# Mutating a minibinder against Cardiotrophin-2

Target, Cardiotrophin-2 from Pipidae: MEVLRAIVEASPDILSMQQEQETLAAKEQKEQVLNLVTSIQKQSDALVKEYLSHQGAPFSSNGFSYPLHQLKDLPWLDINLLPSSPWKSLVFSLSAYSTLIGWFESTLKWQRKLNSRAQKLIDHLEASYQHVRALSSSLSSLLQEPIPTSQAMPEIKEVFTQKVTGYGVCQCFCDWMAQTKRDMENLVAETSV

Starting binder: SREERLAALRERYARVVEEKRAEIPPEKLKELDELLDEFDRSGLDDKEKIAPFMEAEIAELEA

A model of the two together, with the target as the first chain:
């Protein structure tokens, strides 16, 4: 083992080949993360509409709208606050995802009580929760950044506010998937020849 | 008071829905009943958040 290691370390041609393999592996990892977030985004297309359809009026009413950005505790995407570099923007997103994971846990708890028989909705919310966790883990590995800790979610007791907050969680999730996909597209493009 | 305003809104909403009931499509009537149920089971803070939706429905029914 030590003789083989010394031969590898002393040979510039072997070191150059090792650097090329590491560069290709990093490019492949970026492409894998882009494929992951692209797949998540496609699977999330119906989530907001599906969620609203199970909450009753006024959520299920045609033309329903709510001023969701008044929900200050959600990690809303604000493009003006994002770093211009795709890499730094992705690092920034890790804290948003940590907060969003906590909110998904709360939303699942509420919806399992409020809509216990809406199995398709519950399964979709659970899948989305697991998708954010997988994406966050993959980004942490790619970026070599630790996943930030998040504070405990505030307790919400009133049912209407629980429903509104879950709507905001679903919308916030979709907004961040689209943004992370854009950042990953730019990052992959930066490494292409 | 906040409680009195919300109670007055509830009474007006229920009255307008009942007066117009025969003219309201069944799917819409279900939505109007669900909105009132949500209001009735809510505390005062949530009732205030629901109130604008009830006011909008009253305005639509009276137009």
């Amino acid at each position: 083992m030590e003789v083989l290691r010394a031969i590898v370390e002393a040979s510039p041609d072997i070191l150059s080949m090792q650097q090329e393999q590491e560069t290709l592996a990093a490019k492949e990892q970026k492409e894998q993360v882009l494929n992951l977030v692209t797949s998540i985004q496609k699977q999330s297309d119906a989530l907001v509409k599906e969620y609203l359809s199970h909450q009753g009026a006024p959520f299920s009413s045609n033309g329903f709208s709510y001023p969701l950005h008044q929900l200050k505790d959600l990690p809303w995407l604000d493009i003006n606050l994002l770093p211009s570099s795709p890499w730094k923007s992705l690092v920034f997103s890790l804290s948003a995802y940590s907060t969003l994971i906590g909110w998904f846990e709360s939303t699942l708890k509420w919806q399992r009580k409020l809509n216990s028989r809406a199995q398709k909705l519950i399964d979709h919310l659970e899948a989305s929760y697991q998708h954010v966790r997988a994406l966050s883990s993959s980004l942490s590995s790619l970026l070599q950044e630790p996943i930030p800790t998040s504070q405990a979610m505030p307790e919400i007791k009133e049912v209407f506010t629980q429903k509104v907050t879950g709507y905001g969680v679903c919308q916030c999730f979709c907004d961040w998937m689209a943004q992370t996909k854009r950042d990953m597209e730019n990052l992959v493009a930066e490494t292409s020849v | 008071s906040r409680e009195e305003r919300l109670a007055a809104l509830r009474e007006r909403y229920a009255r307008v829905v009942e007066e117009k009931r025969a003219e309201i499509p069944p799917e819409k009537l279900k939505e109007l009943d669900e909105l009132l149920d949500e209001f009735d089971r809510s505390g005062l803070d949530d009732k205030e958040k629901i109130a604008p939706f009830m006011e909008a429905e009253i305005a639509e029914l009276e137009a």

All structures and binding effects here are model predictions, and experiments might show something different.

## R41P and I50L

Problem: How does the starting binder respond to R41P in helix 2 plus I50L in helix 3?

Solution: It falls far behind in the prediction, with no reliable placement on the target. Binder Arg41 originally sits near the target's similarly charged Lys163, and Ile50 against target Phe160. Proline may disrupt the helix, but the two effects cannot be separated.

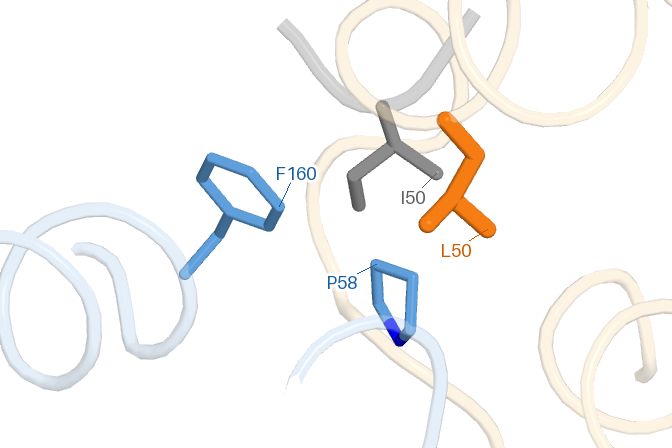
I50L near target Pro58 and Phe160, with the old side chain gray, the new one orange and target residues blue. These views use one predicted model apiece and draw its polar contacts as dashes; the description keeps to bonds found in a majority of the models.

## L35F and F53A

Problem: What happens when L35F adds a ring to helix 2 and F53A removes one from helix 3?

Solution: The design greatly underperforms in silico, and its position becomes uncertain. In the parent sequence, Leu35 covers target Ala57 and Pro58, while Phe53 nestles among target Pro58, Phe64, Tyr66 and Phe160. Alanine probably leaves that hydrophobic patch unfilled, though crowding at 35 could contribute.

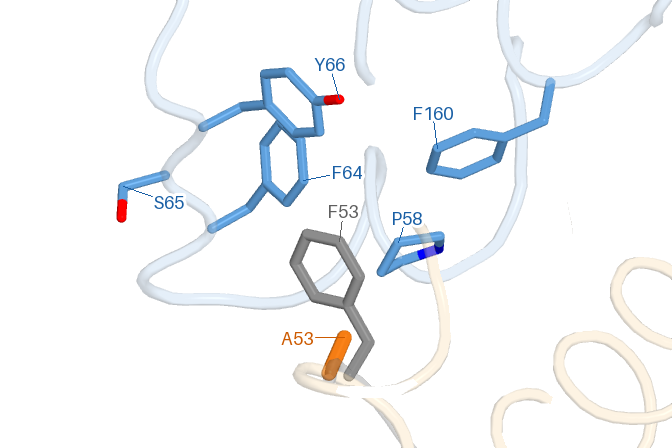
F53A overlaid on the earlier pose, with target Pro58, Phe64, Tyr66 and Phe160.

## E38D

Problem: Does shortening a helix 2 acid with E38D matter?

Solution: Yes, the prediction puts it far behind. Binder Glu38 rests on target Phe160 and forms a salt bridge with Lys163. Aspartate yields no dependable complex, perhaps because it keeps the charge but lacks the reach.

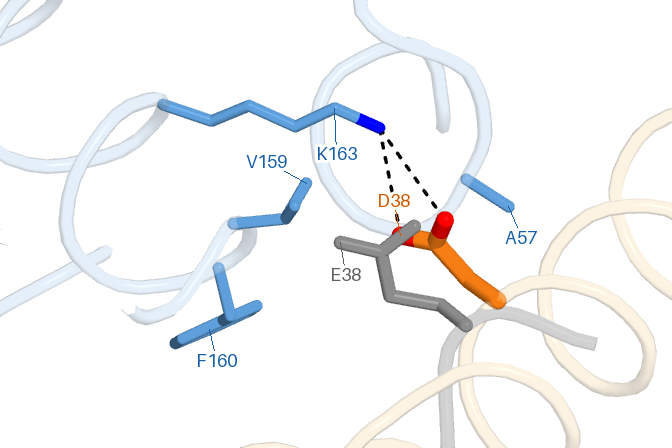
E38D beside target Phe160 and Lys163.

## L35M and D46Q

Problem: How does L35M fare alongside D46Q in helix 3?

Solution: The pair underperforms heavily in silico. Met35 preserves leucine's contacts. Gln46 still touches target Glu158 and Phe160 but lacks Asp46's hydrogen bonds to target Thr161 and the Phe160 and Thr161 backbone. Binder Glu31 and Lys49 also lose their bonds to target Ser61 and Thr161, respectively. This eroded polar network is a plausible cause.

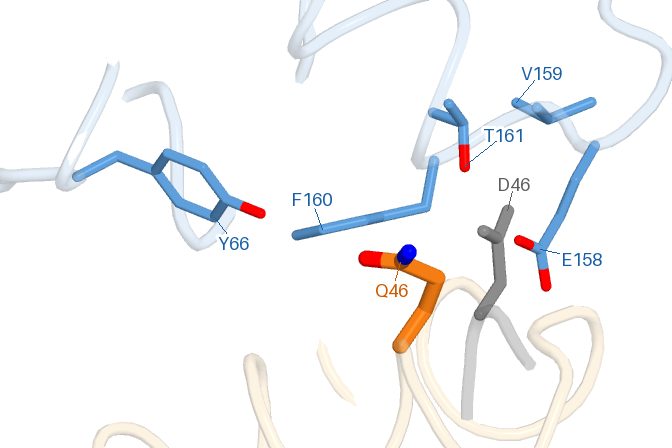
D46Q near target Glu158, Phe160 and Thr161.

## L35V and I50L

Problem: What follows from two aliphatic swaps, L35V and I50L?

Solution: The design comes out far behind in the prediction, without a trustworthy bound arrangement. Both positions stay hydrophobic, so shape may matter where binder Leu35 meets target Ala57 and Pro58, or where Ile50 meets target Phe160.

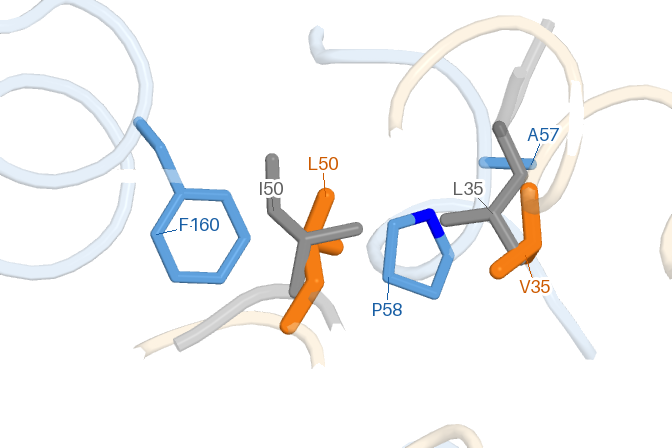
L35V and I50L with target Ala57, Pro58 and Phe160.

## E38Q

Problem: What does exchanging an acid for its amide, E38Q, do?

Solution: It outperforms the starting binder in silico and becomes the parent sequence. Gln38 stays against target Phe160 and replaces the salt bridge to Lys163 with a hydrogen bond. Binder Arg41 also no longer sits close to that lysine. Taken with E38D, this suggests that length and hydrogen bonding matter more here than negative charge.

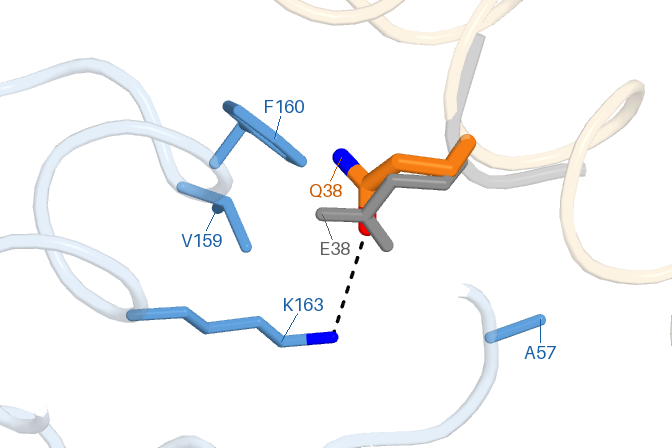
E38Q beside target Phe160 and Lys163.

## L35E and D45R

Problem: With Gln38 in place, what is the effect of L35E plus D45R in helix 3?

Solution: The prediction leaves this design far behind, its docking unresolved. Replacing binder Asp45 could ease repulsion from target Glu158, but Glu35 brings charge to a position facing the target's nonpolar Ala57 and Pro58. That cost may dominate.

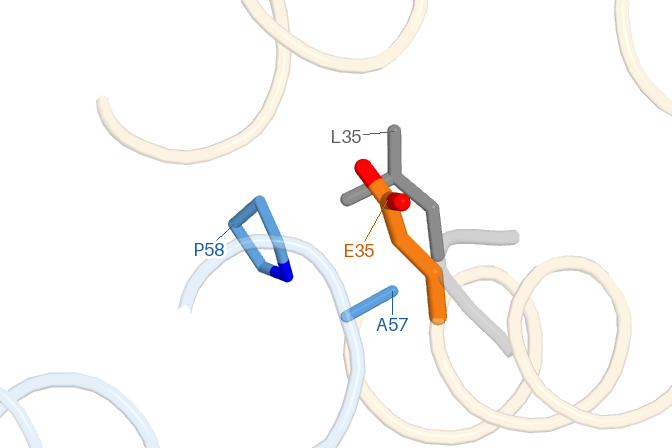
L35E near target Ala57 and Pro58.

## E31K and K49T

Problem: How do E31K in helix 2 and K49T in helix 3 perform together?

Solution: They underperform by a wide margin in silico, giving no credible placement. In the parent sequence, Glu31 hydrogen-bonds to target Ser61, while Lys49 lies along target Phe160 and bonds to Thr161. Either the charge reversal or threonine's short reach could be responsible.

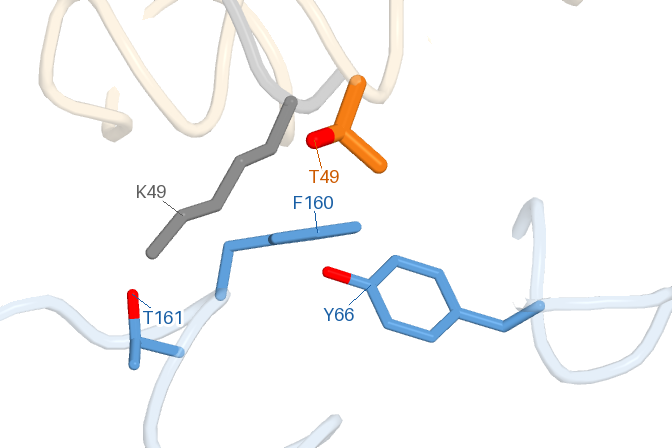
K49T near target Tyr66, Phe160 and Thr161.

## E34R and D46Y

Problem: Where do E34R in helix 2 and D46Y leave the design?

Solution: It lands far behind in the prediction. Binder Glu34 normally hydrogen-bonds to the backbone of target Ala57, and Asp46 to that of target Phe160 and Thr161. Replacing both may remove too much anchoring, but no reliable complex emerges to show it.

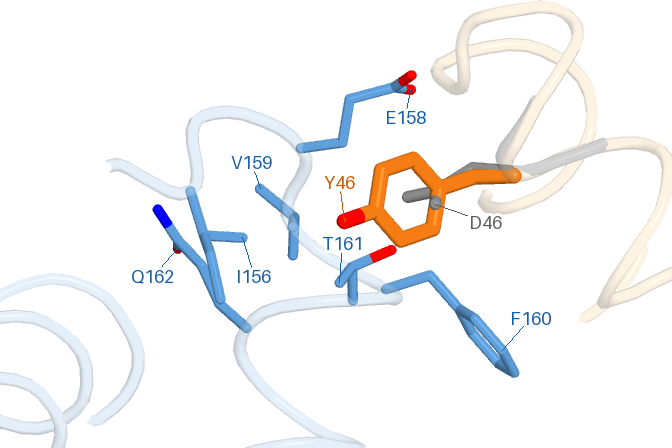
D46Y overlaid on the earlier pose, with target Glu158, Phe160 and Thr161.

## K49L

Problem: Can leucine stand in for lysine in K49L?

Solution: In silico it cannot: the design underperforms severely and has no settled position. Leucine offers a greasy surface for target Phe160 but cannot hydrogen-bond to Thr161, suggesting that lysine's length or charged tip matters.

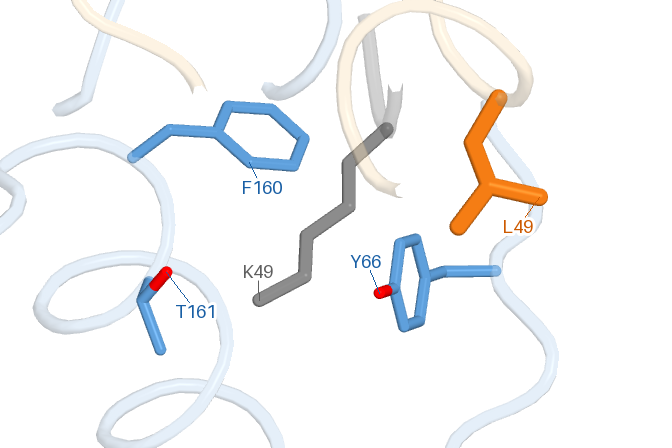
K49L near target Tyr66, Phe160 and Thr161.

## Q38G and K49D

Problem: What results from combining Q38G with K49D?

Solution: This design trails far behind in the prediction, with uncertain geometry. Glycine removes the side chain that meets target Phe160 and Lys163, and may loosen helix 2. Aspartate probably cannot copy lysine's reach along target Phe160 to Thr161.

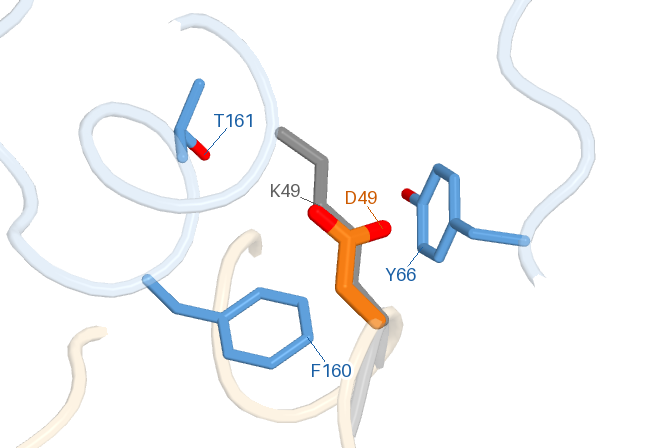
K49D overlaid on the earlier pose, with target Tyr66, Phe160 and Thr161.

## L35A

Problem: How does trimming a side chain with L35A affect the binder?

Solution: It sharply underperforms in silico and cannot be placed with confidence. Since alanine suits helices, the likelier cause is the loss of leucine's bulk against target Ala57 and Pro58.

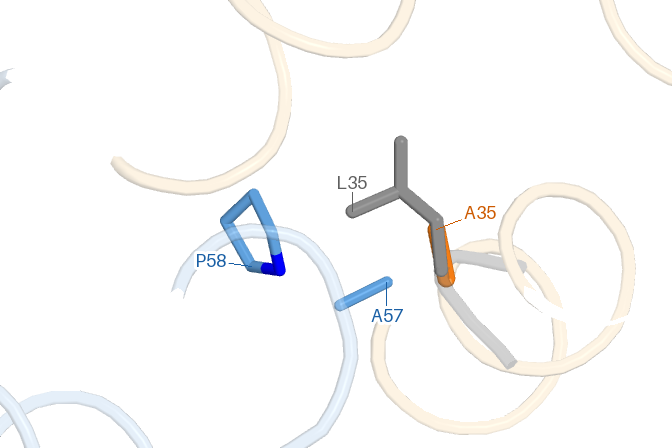
L35A overlaid on the earlier pose, with target Ala57 and Pro58.

## Q38M and K49R

Problem: How do Q38M and K49R compare with the parent sequence?

Solution: They come out behind in the prediction. Arg49 retains lysine's contacts with target Phe160 and Thr161. Met38 touches target Val159, Phe160 and Lys163 but gives up the hydrogen bond to Lys163. That may explain the decline, although arginine could share the blame.

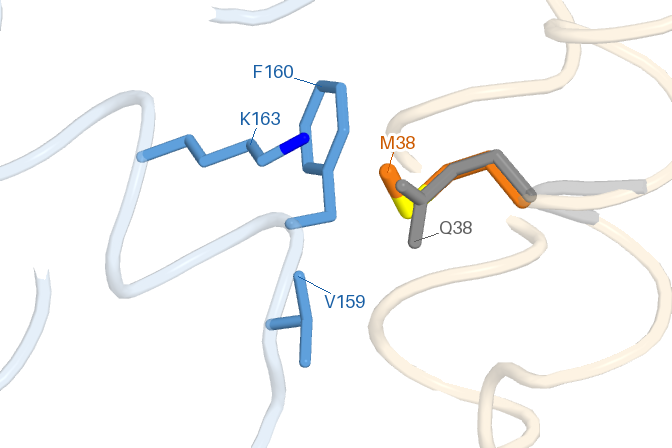
Q38M beside target Val159, Phe160 and Lys163.

## E31V

Problem: What does the single mutation E31V change?

Solution: The design underperforms in silico. Binder Glu31 hydrogen-bonds to Ser61 in a target loop, whereas valine only grazes that serine and target Ala57. A short, nonpolar side chain seems poorly matched to this polar partner.

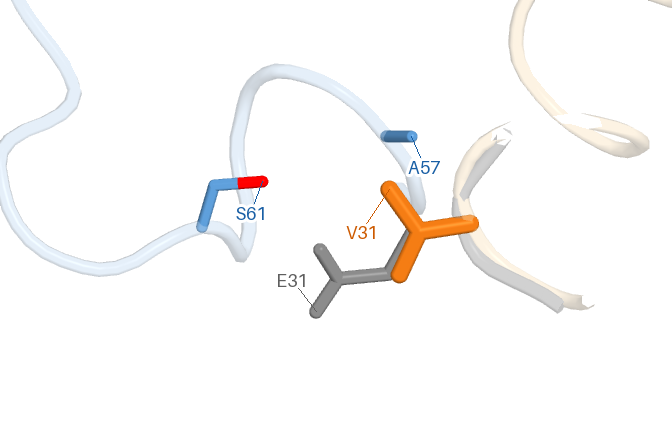
E31V near target Ala57 and Ser61.

## D46E and K49F

Problem: How does helix 3 take D46E together with K49F?

Solution: The pair finishes far behind in the prediction. Glu46 keeps a hydrogen bond to target Thr161 but loses the backbone bonds and remains near the target's negative Glu158. Phe49 trades its Thr161 bond for contact with target Phe64 and Tyr66, while binder Phe53 loses Tyr66. The new aromatic packing apparently fails to compensate.

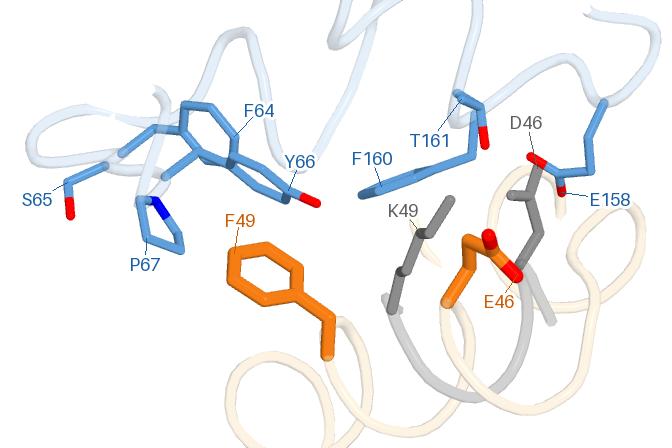
D46E and K49F with target Phe64, Tyr66, Glu158, Phe160 and Thr161.

## D46Y and A56K

Problem: What happens when D46Y is paired with A56K, also in helix 3?

Solution: The design comes out ahead in the prediction and becomes the parent sequence. Tyr46 gives up aspartate's hydrogen bonds and its like-charge pairing with target Glu158. Instead it lies against target Val159, Phe160 and Lys163, hydrogen-bonding to the lysine.

The interface also shifts. Binder Glu31 moves its hydrogen bond from target Ser61 to the Asn62 backbone, Gln38 trades its bond with target Lys163 for contact with Ala57, Ile50 gains target Pro58, and Glu34 loses its bond to target Ala57.

Neither Ala56 nor Lys56 consistently touches the target, so tyrosine is the likelier contributor, though it is never tested alone. Its opposite outcome alongside E34R suggests that the accompanying mutation matters.

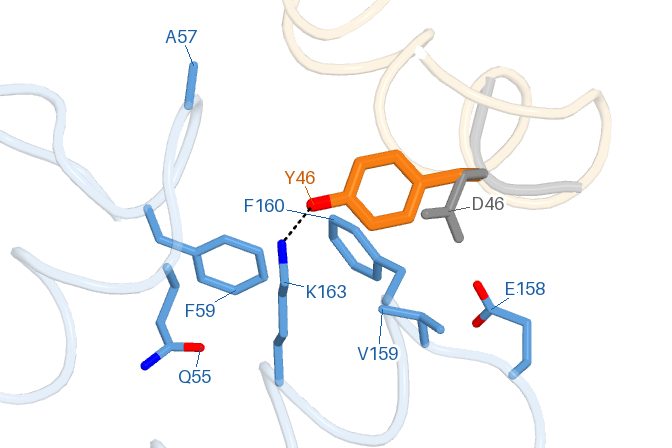
D46Y with the old binder overlaid on the new pose, near target Glu158, Val159, Phe160 and Lys163.

## Q38W and Y46P

Problem: How does this parent sequence respond to Q38W and Y46P?

Solution: The result greatly underperforms in silico and lacks a convincing bound structure. Proline removes tyrosine's contacts with target Val159, Phe160 and Lys163 and may distort helix 3. Tryptophan may also be too large where Gln38 meets target Ala57.

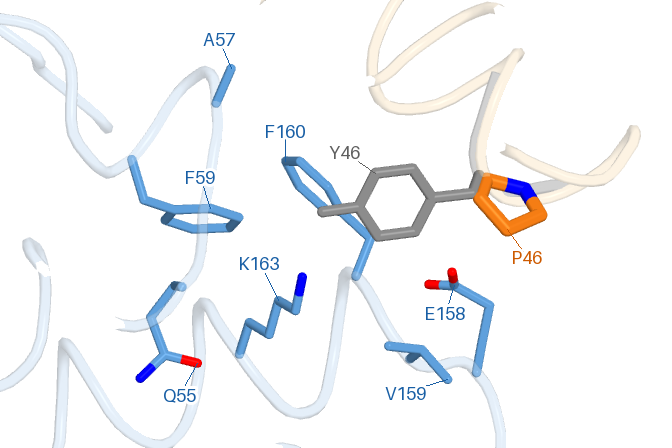
Y46P overlaid on the earlier pose, with target Val159, Phe160 and Lys163.

## The resulting binder

The best design carries E38Q, D46Y and A56K. It comes out far ahead of the start in the prediction, with a confidently modelled interface.

Final sequence: SREERLAALRERYARVVEEKRAEIPPEKLKELDELLDQFDRSGLDYKEKIAPFMEKEIAELEA

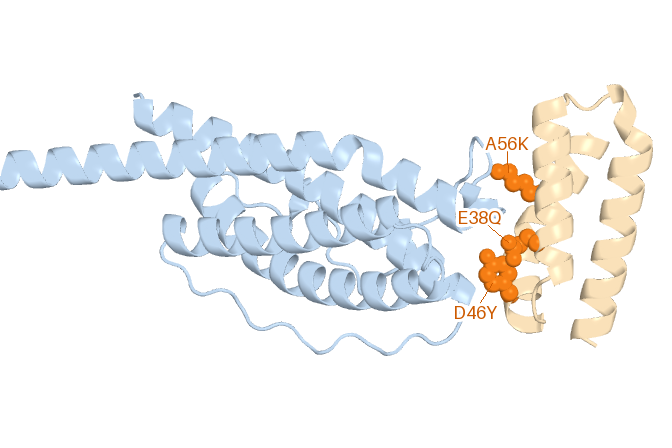
The final complex, with the target pale blue, the binder pale orange and the E38Q, D46Y and A56K side chains as orange spheres.

The predictions favor a hydrophobic center: binder Leu35 against target Ala57 and Pro58, Ile50 against target Pro58 and Phe160, and Phe53 among target Pro58, Phe64, Tyr66 and Phe160.

Around it, they favor long side chains with polar ends. Binder Glu31 reaches the target's Ser61–Asn62 loop, neutral Gln38 meets target Ala57, and Lys49 finishes against target Glu158 and Phe160. At 46, tyrosine, accompanied by Lys56, combines packing with a hydrogen bond to target Lys163.

They disfavor shortening 35 or 38 and putting nonpolar residues at 31 or 49. On the less direct evidence of paired mutations, they also disfavor prolines in these helices, removing the ring at 53, and giving up Asp46's backbone hydrogen bonds without gaining new contacts there.